The target was competence protein ComFB from Peptococcaceae bacterium BRH_c8a.

Target sequence: MVVNYVEIAVKEIMEKLIEDYGYCKCEICKARALAMTLNDIEPQYVLTDAEFLAAKASFVRPDNYAKLLSITMDSLRKVNESINHDIQLMAMKNIAV

Starting antibody Fv, with heavy (HC) and light (LC) chains each numbered sequentially: VH: QVQLQQSRAELARPGASVKMSCKASGYTSTNAIVQWVKQRPGQALEWIGYIVTFNGHTKNNQKFKDKATLTADKSSSTAYMQLSSLTSDDSAVYYCARQESLDEYWGQGTTLTVSS VL: DIVLTQSPAILSVTPGDSVSLSCRASQSVDVELHWYQQRSHESPRLLITYVSLRGSGIPSRFSGNGSGTDFTLNINSVETEDFGMYFCQQTDKRPWTFGGGTKLEIK

Modelled complex:
């Protein structure tokens, strides 16, 4: 199955930042931040376990990690500065599960 | 750039409480972590905890759970640390450090002396 | 708690020497390792964040590398202003912890 490794890495960073900063944990805010972050980062699709491990090794390099961290931090900040759960909840109801 | 000004040195008696401040000036982000650090003379730095200025979220080192209370005033860009039930072990220099994105700024330190 | 062990405890050098300071973590801290300088009677100053990113205004003679548990701060051509204490800090797992420091002193 084809997987975007960047999405996996961002999700891990995002969970840490949400915990550290006390950001909103609702699925709407997390999904908004994830989408915003992924739209700012070039994807890295991988198919094999070997490709997955190579991508992981590339993204633990400090300069690559700092880039993912910075963009994810900005996305989470933006989402949490303009939280409107009523509008966001209605948007999620229009999306299958 | 951001500059941090900490409150002046404190002299206190055992059992008292003190409240220190850490005021940021210059251009500041609403999304900052302010950590507080203890340093006794000639010793390493010890992490007390931090507060997120955006929402007041705090994380404390369990060692300081009943000792230190962290608060912030977003409108004045000032973080506070209250130390309670003081003992001579609390005599140290206390620093605040403000992390904004990937930049970090340190205050000049506040010396606390607890003596009977 | 994650213990950061810095070595050597004291490093005596002549200005112009190049040196490396070690910080080792008792368990992985991923890339959340930061380096600070503290000159005598001063507050700490951020040198390097996230292993290798120089803080604002930090001279290029300072560099960092490593990952996981083994990290190094490099100082190319030590200048007289560089003498003082150097600390590492991890922010991967709470409580955040500092190393015991390396004193860089003139030989």
């Amino acid at each position: 199955m084809v997987v975007n490794y960047v999405e996996i890495a961002v999700k891990e960073i995002m969970e840490k930042l949400i915990e550290d900063y006390g950001y909103c944990k609702c699925e709407i805010c997390k999904a908004r931040a994830l989408a915003m972050t992924l739209n700012d980062i070039e994807p890295q699709y991988v198919l094999t376990d070997a490709e997955f491990l190579a991508a992981k090794a590339s993204f633990v390099r400090p300069d690559n990690y700092a880039k993912l961290l910075s963009i994810t931090m900005d996305s989470l900040r933006k989402v949490n500065e303009s939280i409107n759960h009523d509008i966001q909840l209605m948007a999620m109801k229009n999306i299958a599960v | 750039q951001v500059q941090l000004q900490q409150s002046r040195a404190e002299l206190a008696r055992p059992g008292a409480s003190v409240k220190m401040s850490c005021k940021a000036s210059g251009y500041t982000s609403t999304n900052a972590i302010v950590q507080w650090v203890k340093q006794r003379p000639g010793q390493a730095l010890e992490w007390i905890g931090y507060i997120v200025t955006f929402n007041g979220h705090t994380k404390n080192n369990q060692k300081f759970k009943d000792k230190a209370t962290l608060t912030a005033d977003k409108s004045s860009s000032t973080a506070y640390m209250q130390l309670s039930s003081l003992t001579s072990d609390d005599s140290a220099v206390y620093y605040c450090a403000r992390q904004e994105s990937l930049d970090e700024y340190w205050g000049q330190g506040t010396t606390l002396t607890v003596s009977s | 708690d994650i213990v950061l062990t810095q070595s050597p405890a004291i490093l005596s050098v002549t200005p112009g020497d190049s040196v490396s300071l070690s910080c080792r973590a008792s368990q992985s801290v991923d890339v959340e390792l930061h380096w600070y300088q503290q000159r005598s009677h001063e507050s700490p100053r951020l040198l390097i964040t996230y292993v290798s990113l120089r803080g604002s205004g930090i001279p290029s003679r300072f560099s960092g590398n490593g990952s996981g548990t083994d990290f190094t701060l490099n100082i190319n051509s030590v200048e007289t202003e560089d003498f003082g204490m150097y600390f590492c800090q991890q922010t991967d797992k709470r409580p955040w912890t500092f190393g015991g420091g390396t004193k860089l002193e003139i030989k």

All structures and binding outcomes were computed predictions, with no experimental backing.

The first mutant, HC V52P/LC D30Q, appeared in the model to bind less well than the starting design. In CDR-H2, proline still rested against target Y21 as valine had, but nearby HC H57 lost its packing on target Y21 and G22, and HC F54 exchanged target E81 for Y23. In CDR-L1, the aspartate had only grazed target Y65, and glutamine found no lasting partner. Proline restricts the backbone and may have distorted CDR-H2, although the two mutations were not separated.

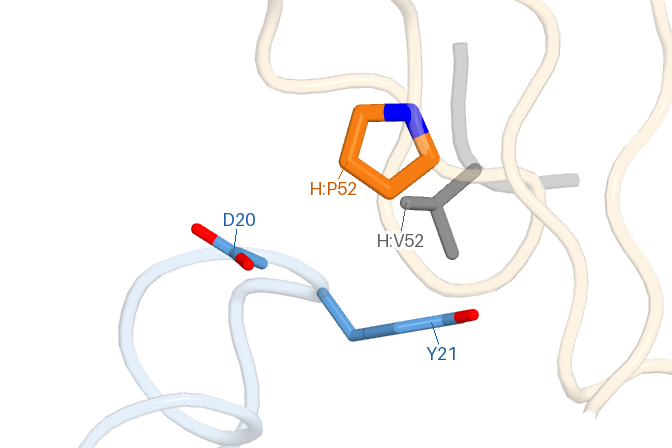
HC V52P beside target D20 and Y21, with the old side chain in gray, the new one in orange and target residues in blue. Here and below, any dashes link polar atoms that lie close in one sampled model; only those that persist from model to model count as bonds in the text.

The predicted effect of HC N55H/H57Y on binding was neutral. Histidine preserved the asparagine's hydrogen bonds to the backbone of target Y21 and G22, plausibly because both side chains offer a compact NH donor. Tyrosine at HC 57 kept the packing on those residues and added a hydrogen bond to the backbone of target E19. However, the salt bridge from HC K59 to E19 disappeared, so gains and losses may have cancelled. The starting design remained the incumbent.

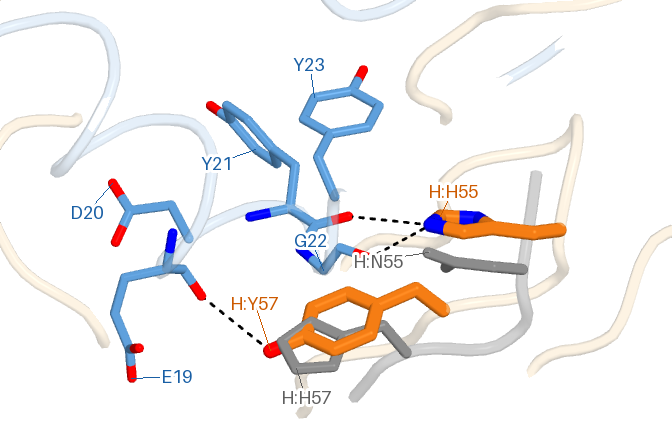
HC N55H and H57Y alongside target E19 through Y23.

For HC N55R/LC D92V, the prediction was much worse binding. The mutant could not be placed reliably on the target, leaving no new contacts to interpret. HC N55 had bonded to the target backbone, whereas LC D92, in CDR-L3, had merely brushed target K16. The CDR-H2 mutation was thus the likelier cause, but this pair alone could not establish that.

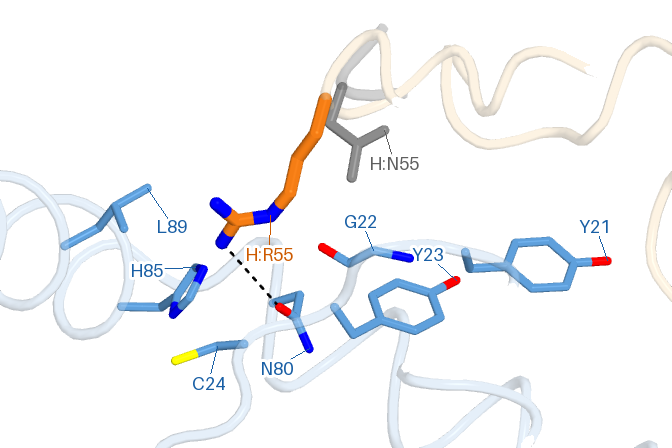
HC N55R near target Y21 through C24 and N80.

With LC S52I in place, modelled binding was about the same as for the incumbent. The small CDR-L2 serine had scarcely reached target P62 and D63, and isoleucine packed against both. A hydrogen bond also appeared between LC E32 and target Y65. Nonpolar bulk against a charged aspartate may have offered little reward, and the mutation was not kept.

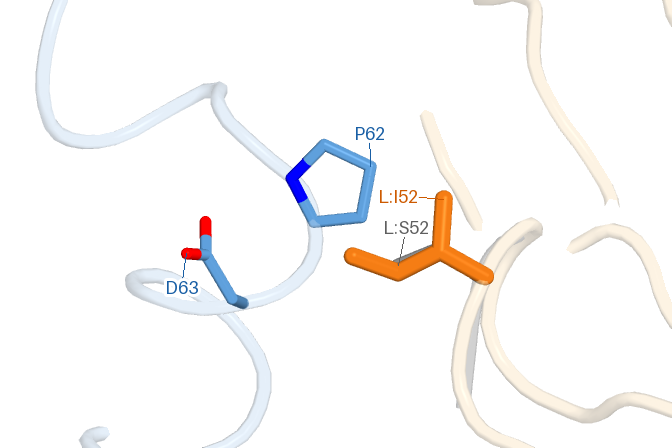
LC S52I next to target P62 and D63.

Following LC S52M, the complex showed improved predicted binding. Where serine had made only glancing contact, methionine lay against target V60, P62 and Y65. Its flexible, unbranched side chain apparently reached a hydrophobic patch that the branched isoleucine had only partly engaged. This mutant became the incumbent.

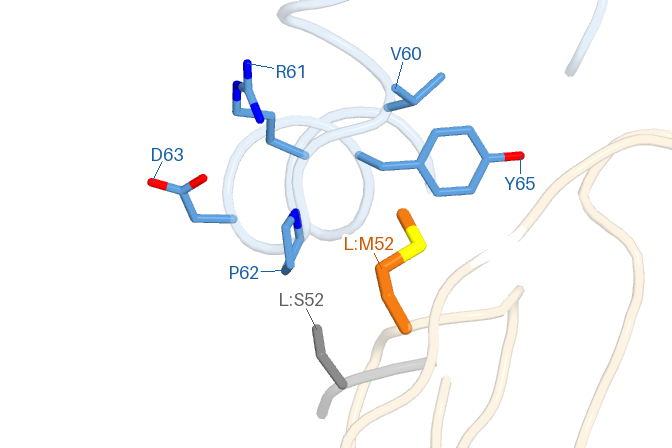
LC S52M with target V60 through D63 and Y65.

HC N55R on its own was expected to lower affinity sharply. The hydrogen bonds to the backbone of target Y21 and G22 were gone, and arginine made only marginal contact with target G22, C24 and N80. The binder shifted, and HC N31 lost its hydrogen bond to target Y23. Arginine has donors to spare, but probably carried them too far out for this site. The mutation was therefore damaging even without LC D92V.

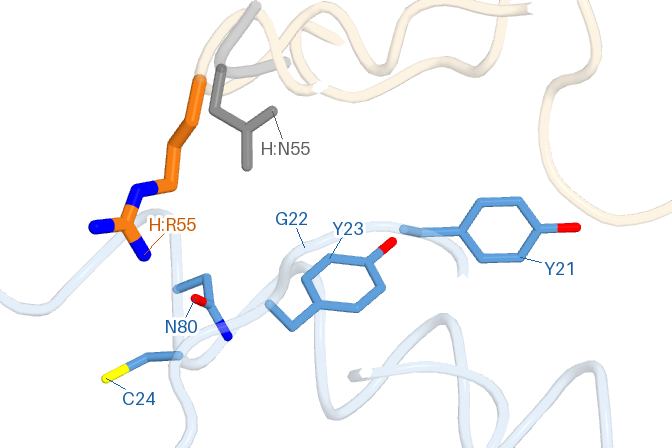
HC N55R in the vicinity of target Y21 through C24 and N80.

In the model, HC N55Y likewise left the binder far poorer at binding, and no dependable arrangement of the complex emerged. Taken with the arginine and histidine mutants, this suggested that the target backbone, where a helix gives way to a loop, needed a donor at short reach. Tyrosine's hydroxyl, at the far end of a large ring, would be badly placed for that role.

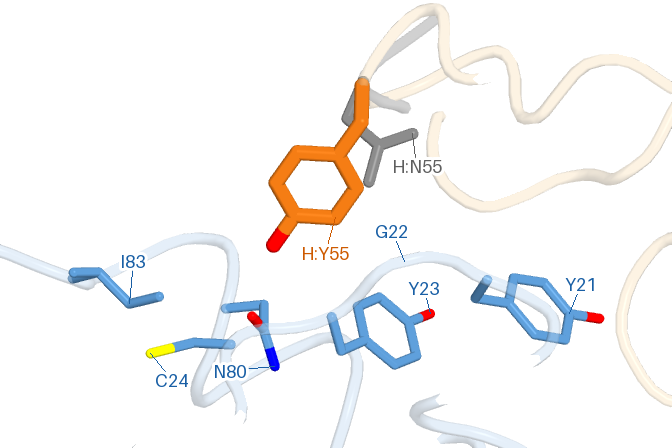
HC N55Y laid onto the earlier design's pose, near target Y21 through C24, N80 and I83.

The computed effect of HC F54H/LC V31W on binding was negative. In CDR-H2, phenylalanine had packed against target N80 and E81, while histidine retained only E81. In CDR-L1, tryptophan extended the valine's contact with target Y65 to V60 and P62, and hydrogen-bonded to the V60 backbone. Yet the binder moved, and among the losses were the bond from HC N31 to target Y23 and the packing of HC L102 on target A66. Local gains may have come at the expense of the overall fit, though neither mutation could be blamed individually.

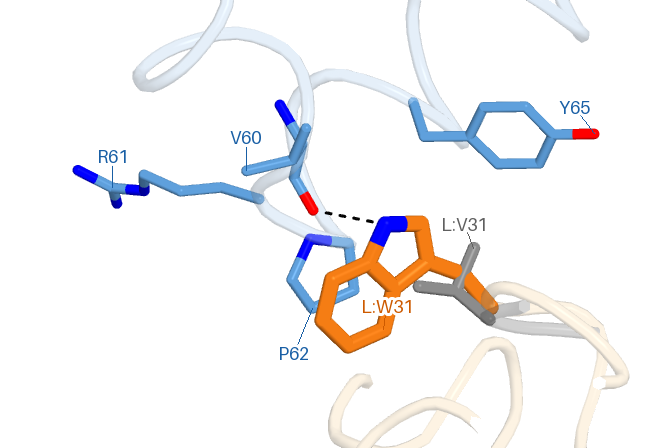
LC V31W with target V60 through P62 and Y65, the old binder laid onto the new pose.

For HC S29N/LC D92E, the prediction was better binding. Both positions stayed peripheral: HC 29, in CDR-H1, skimmed target R77 before and after, as LC 92 did target K16. Elsewhere, HC Q99 gained a hydrogen bond to target Y21, while HC F54 lost its packing on target N80. The new bond may have helped, but contacts at the mutated sites did not explain the gain. Both mutations passed into the incumbent.

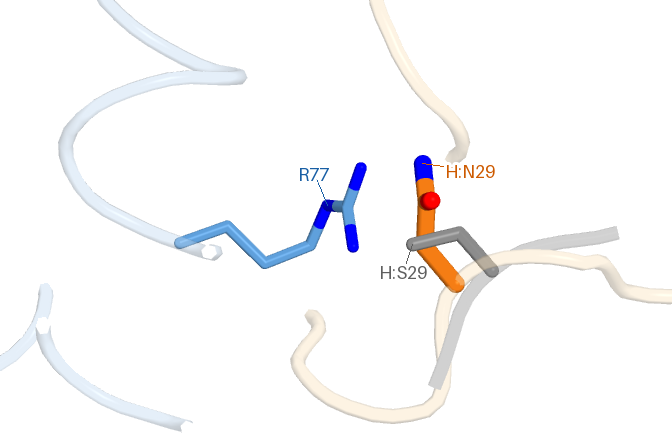
HC S29N beside target R77.

With HC Q99V in place, predicted binding was far weaker than for the incumbent. The CDR-H3 glutamine had hydrogen-bonded to target Y21, whereas valine, shorter and nonpolar, held no consistent contact. Packing of HC Y50 on target D20, HC L102 on target L69 and LC E32 on target K16 also lapsed. A polar partner for Y21 seemed to steady much of the surrounding interface.

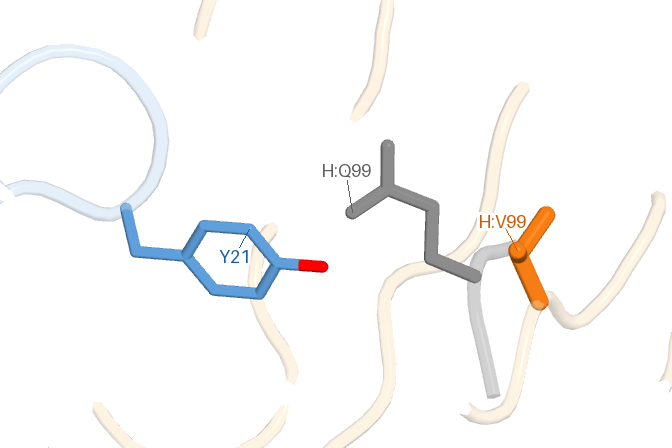
HC Q99V beside target Y21.

Following HC F54Y/N55P, modelled binding was severely impaired, and the complex had no credible pose. The incumbent had used these residues to pack on target E81 and to bond to the backbone of target Y21 and G22. Proline cannot donate a hydrogen bond and constrains the loop, which made it the natural suspect, but the tyrosine was never examined alone.

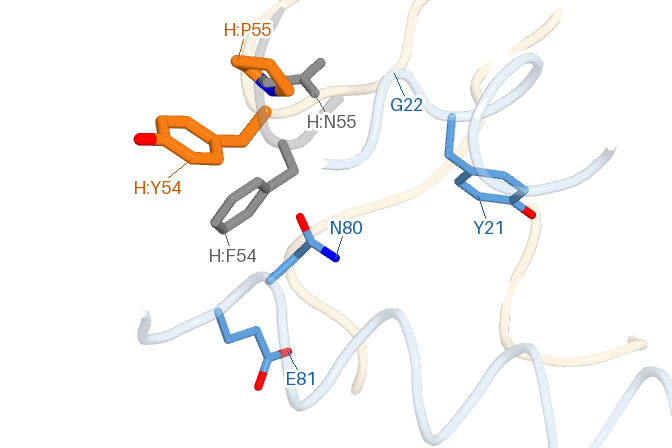
HC F54Y and N55P with target Y21, G22, N80 and E81.

LC Y50A was expected to reduce affinity greatly. The CDR-L2 tyrosine had spanned target Y65 and L69, one helical turn apart, while alanine reached only Y65. LC M52 also lost its hold on Y65, and the salt bridge between LC E32 and target K16 broke. The ring probably both covered hydrophobic surface and supported its neighbours.

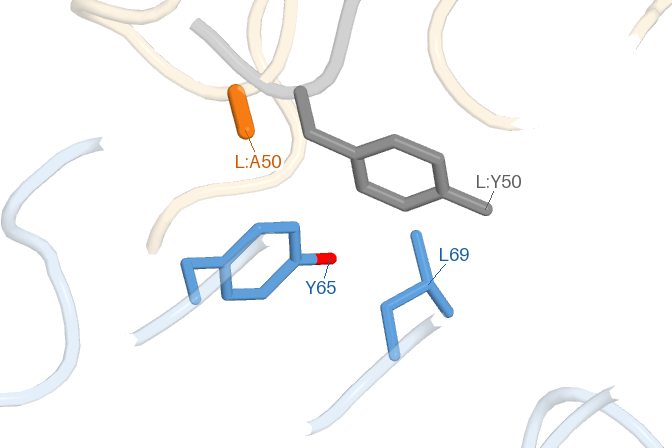
LC Y50A against target Y65 and L69.

In the model, HC I33N made the binder a much weaker partner. Isoleucine, in CDR-H1, had packed against target Y21, and asparagine kept that contact and added a hydrogen bond. However, HC Q99 lost its own bond to Y21, and the packing on target L69 and K16 by HC L102 and LC E32 disappeared. Asparagine may have competed with HC Q99 while giving the ring poorer hydrophobic cover.

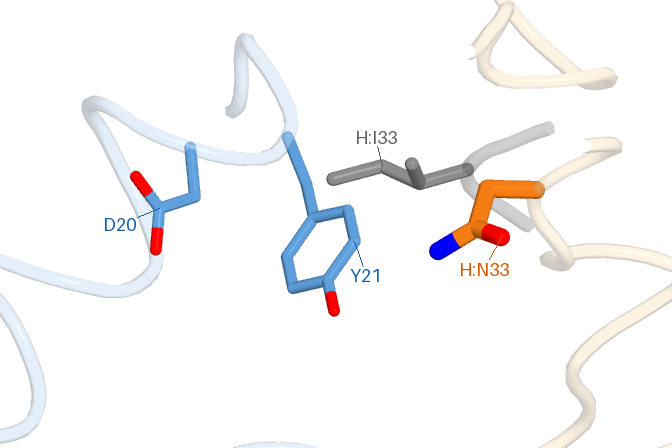
HC I33N with target D20 and Y21.

The predicted effect of HC Q99D on binding was positive. Aspartate maintained the glutamine's hydrogen bond to target Y21, and HC I33 gained packing on target D20. A carboxylate is a strong acceptor for a tyrosine hydroxyl, and the shorter side chain has less freedom to lose on binding. Unlike valine, it shortened the residue without sacrificing polarity. This mutant became the incumbent.

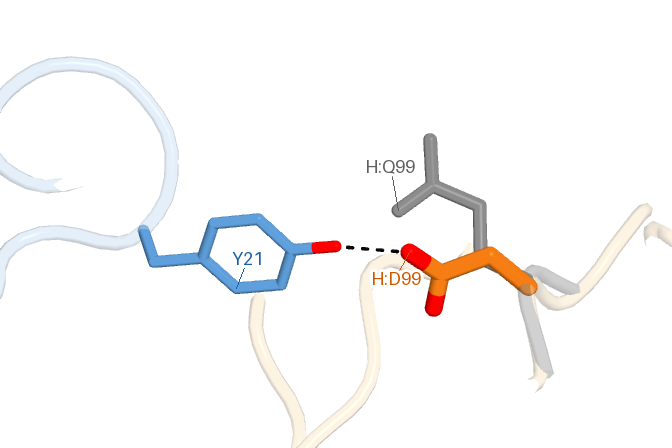
HC Q99D next to target Y21.

For HC S101K, the prediction was essentially no difference in binding. Serine and lysine alike only grazed target M73, suggesting that this CDR-H3 position had room for a longer side chain but little to offer it. The mutation was not retained.

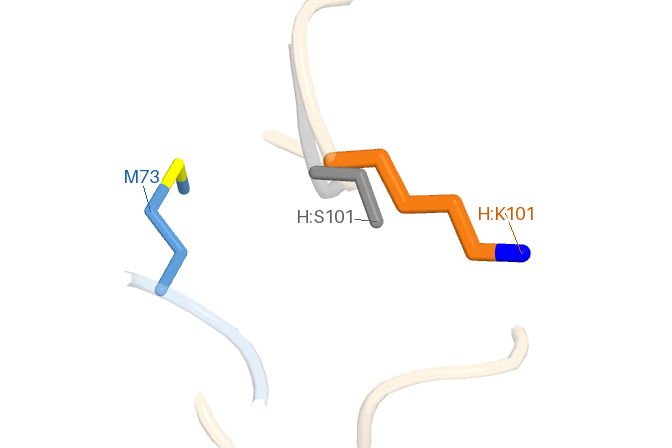
HC S101K near target M73.

The best design combined HC S29N/Q99D with LC S52M/D92E. It was predicted to bind far better than the starting design, with moderate confidence in the modelled interface.

Final sequence: VH: QVQLQQSRAELARPGASVKMSCKASGYTNTNAIVQWVKQRPGQALEWIGYIVTFNGHTKNNQKFKDKATLTADKSSSTAYMQLSSLTSDDSAVYYCARDESLDEYWGQGTTLTVSS VL: DIVLTQSPAILSVTPGDSVSLSCRASQSVDVELHWYQQRSHESPRLLITYVMLRGSGIPSRFSGNGSGTDFTLNINSVETEDFGMYFCQQTEKRPWTFGGGTKLEIK

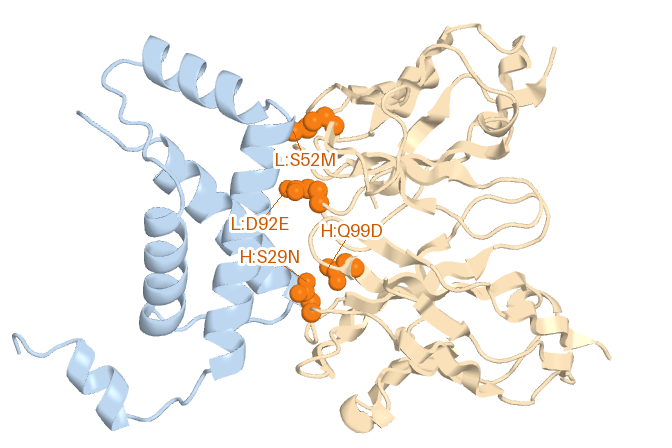
The final complex, with the target in pale blue, the binder in pale orange and side chains that differ from the start as orange spheres.

The predictions favored a binder built around target Y21, with hydrophobic packing from HC I33, a hydrogen-bond acceptor at HC 99, best supplied by aspartate, and a compact donor at HC 55 for the backbone of target Y21 and G22. Asparagine served there, as did histidine when paired with HC H57Y. On the target's helical patch from V60 to L69, they favored an aromatic ring at LC 50 and a flexible hydrophobic side chain at LC 52. The best design also retained salt bridges from LC E32 to target K16 and from LC R94 to target E19 and D20. The predictions argued against arginine or tyrosine at HC 55, asparagine at HC 33, valine at HC 99 and truncation of LC Y50, and, less certainly, against proline in CDR-H2. Extra contacts were not rewarded when established ones were lost in exchange.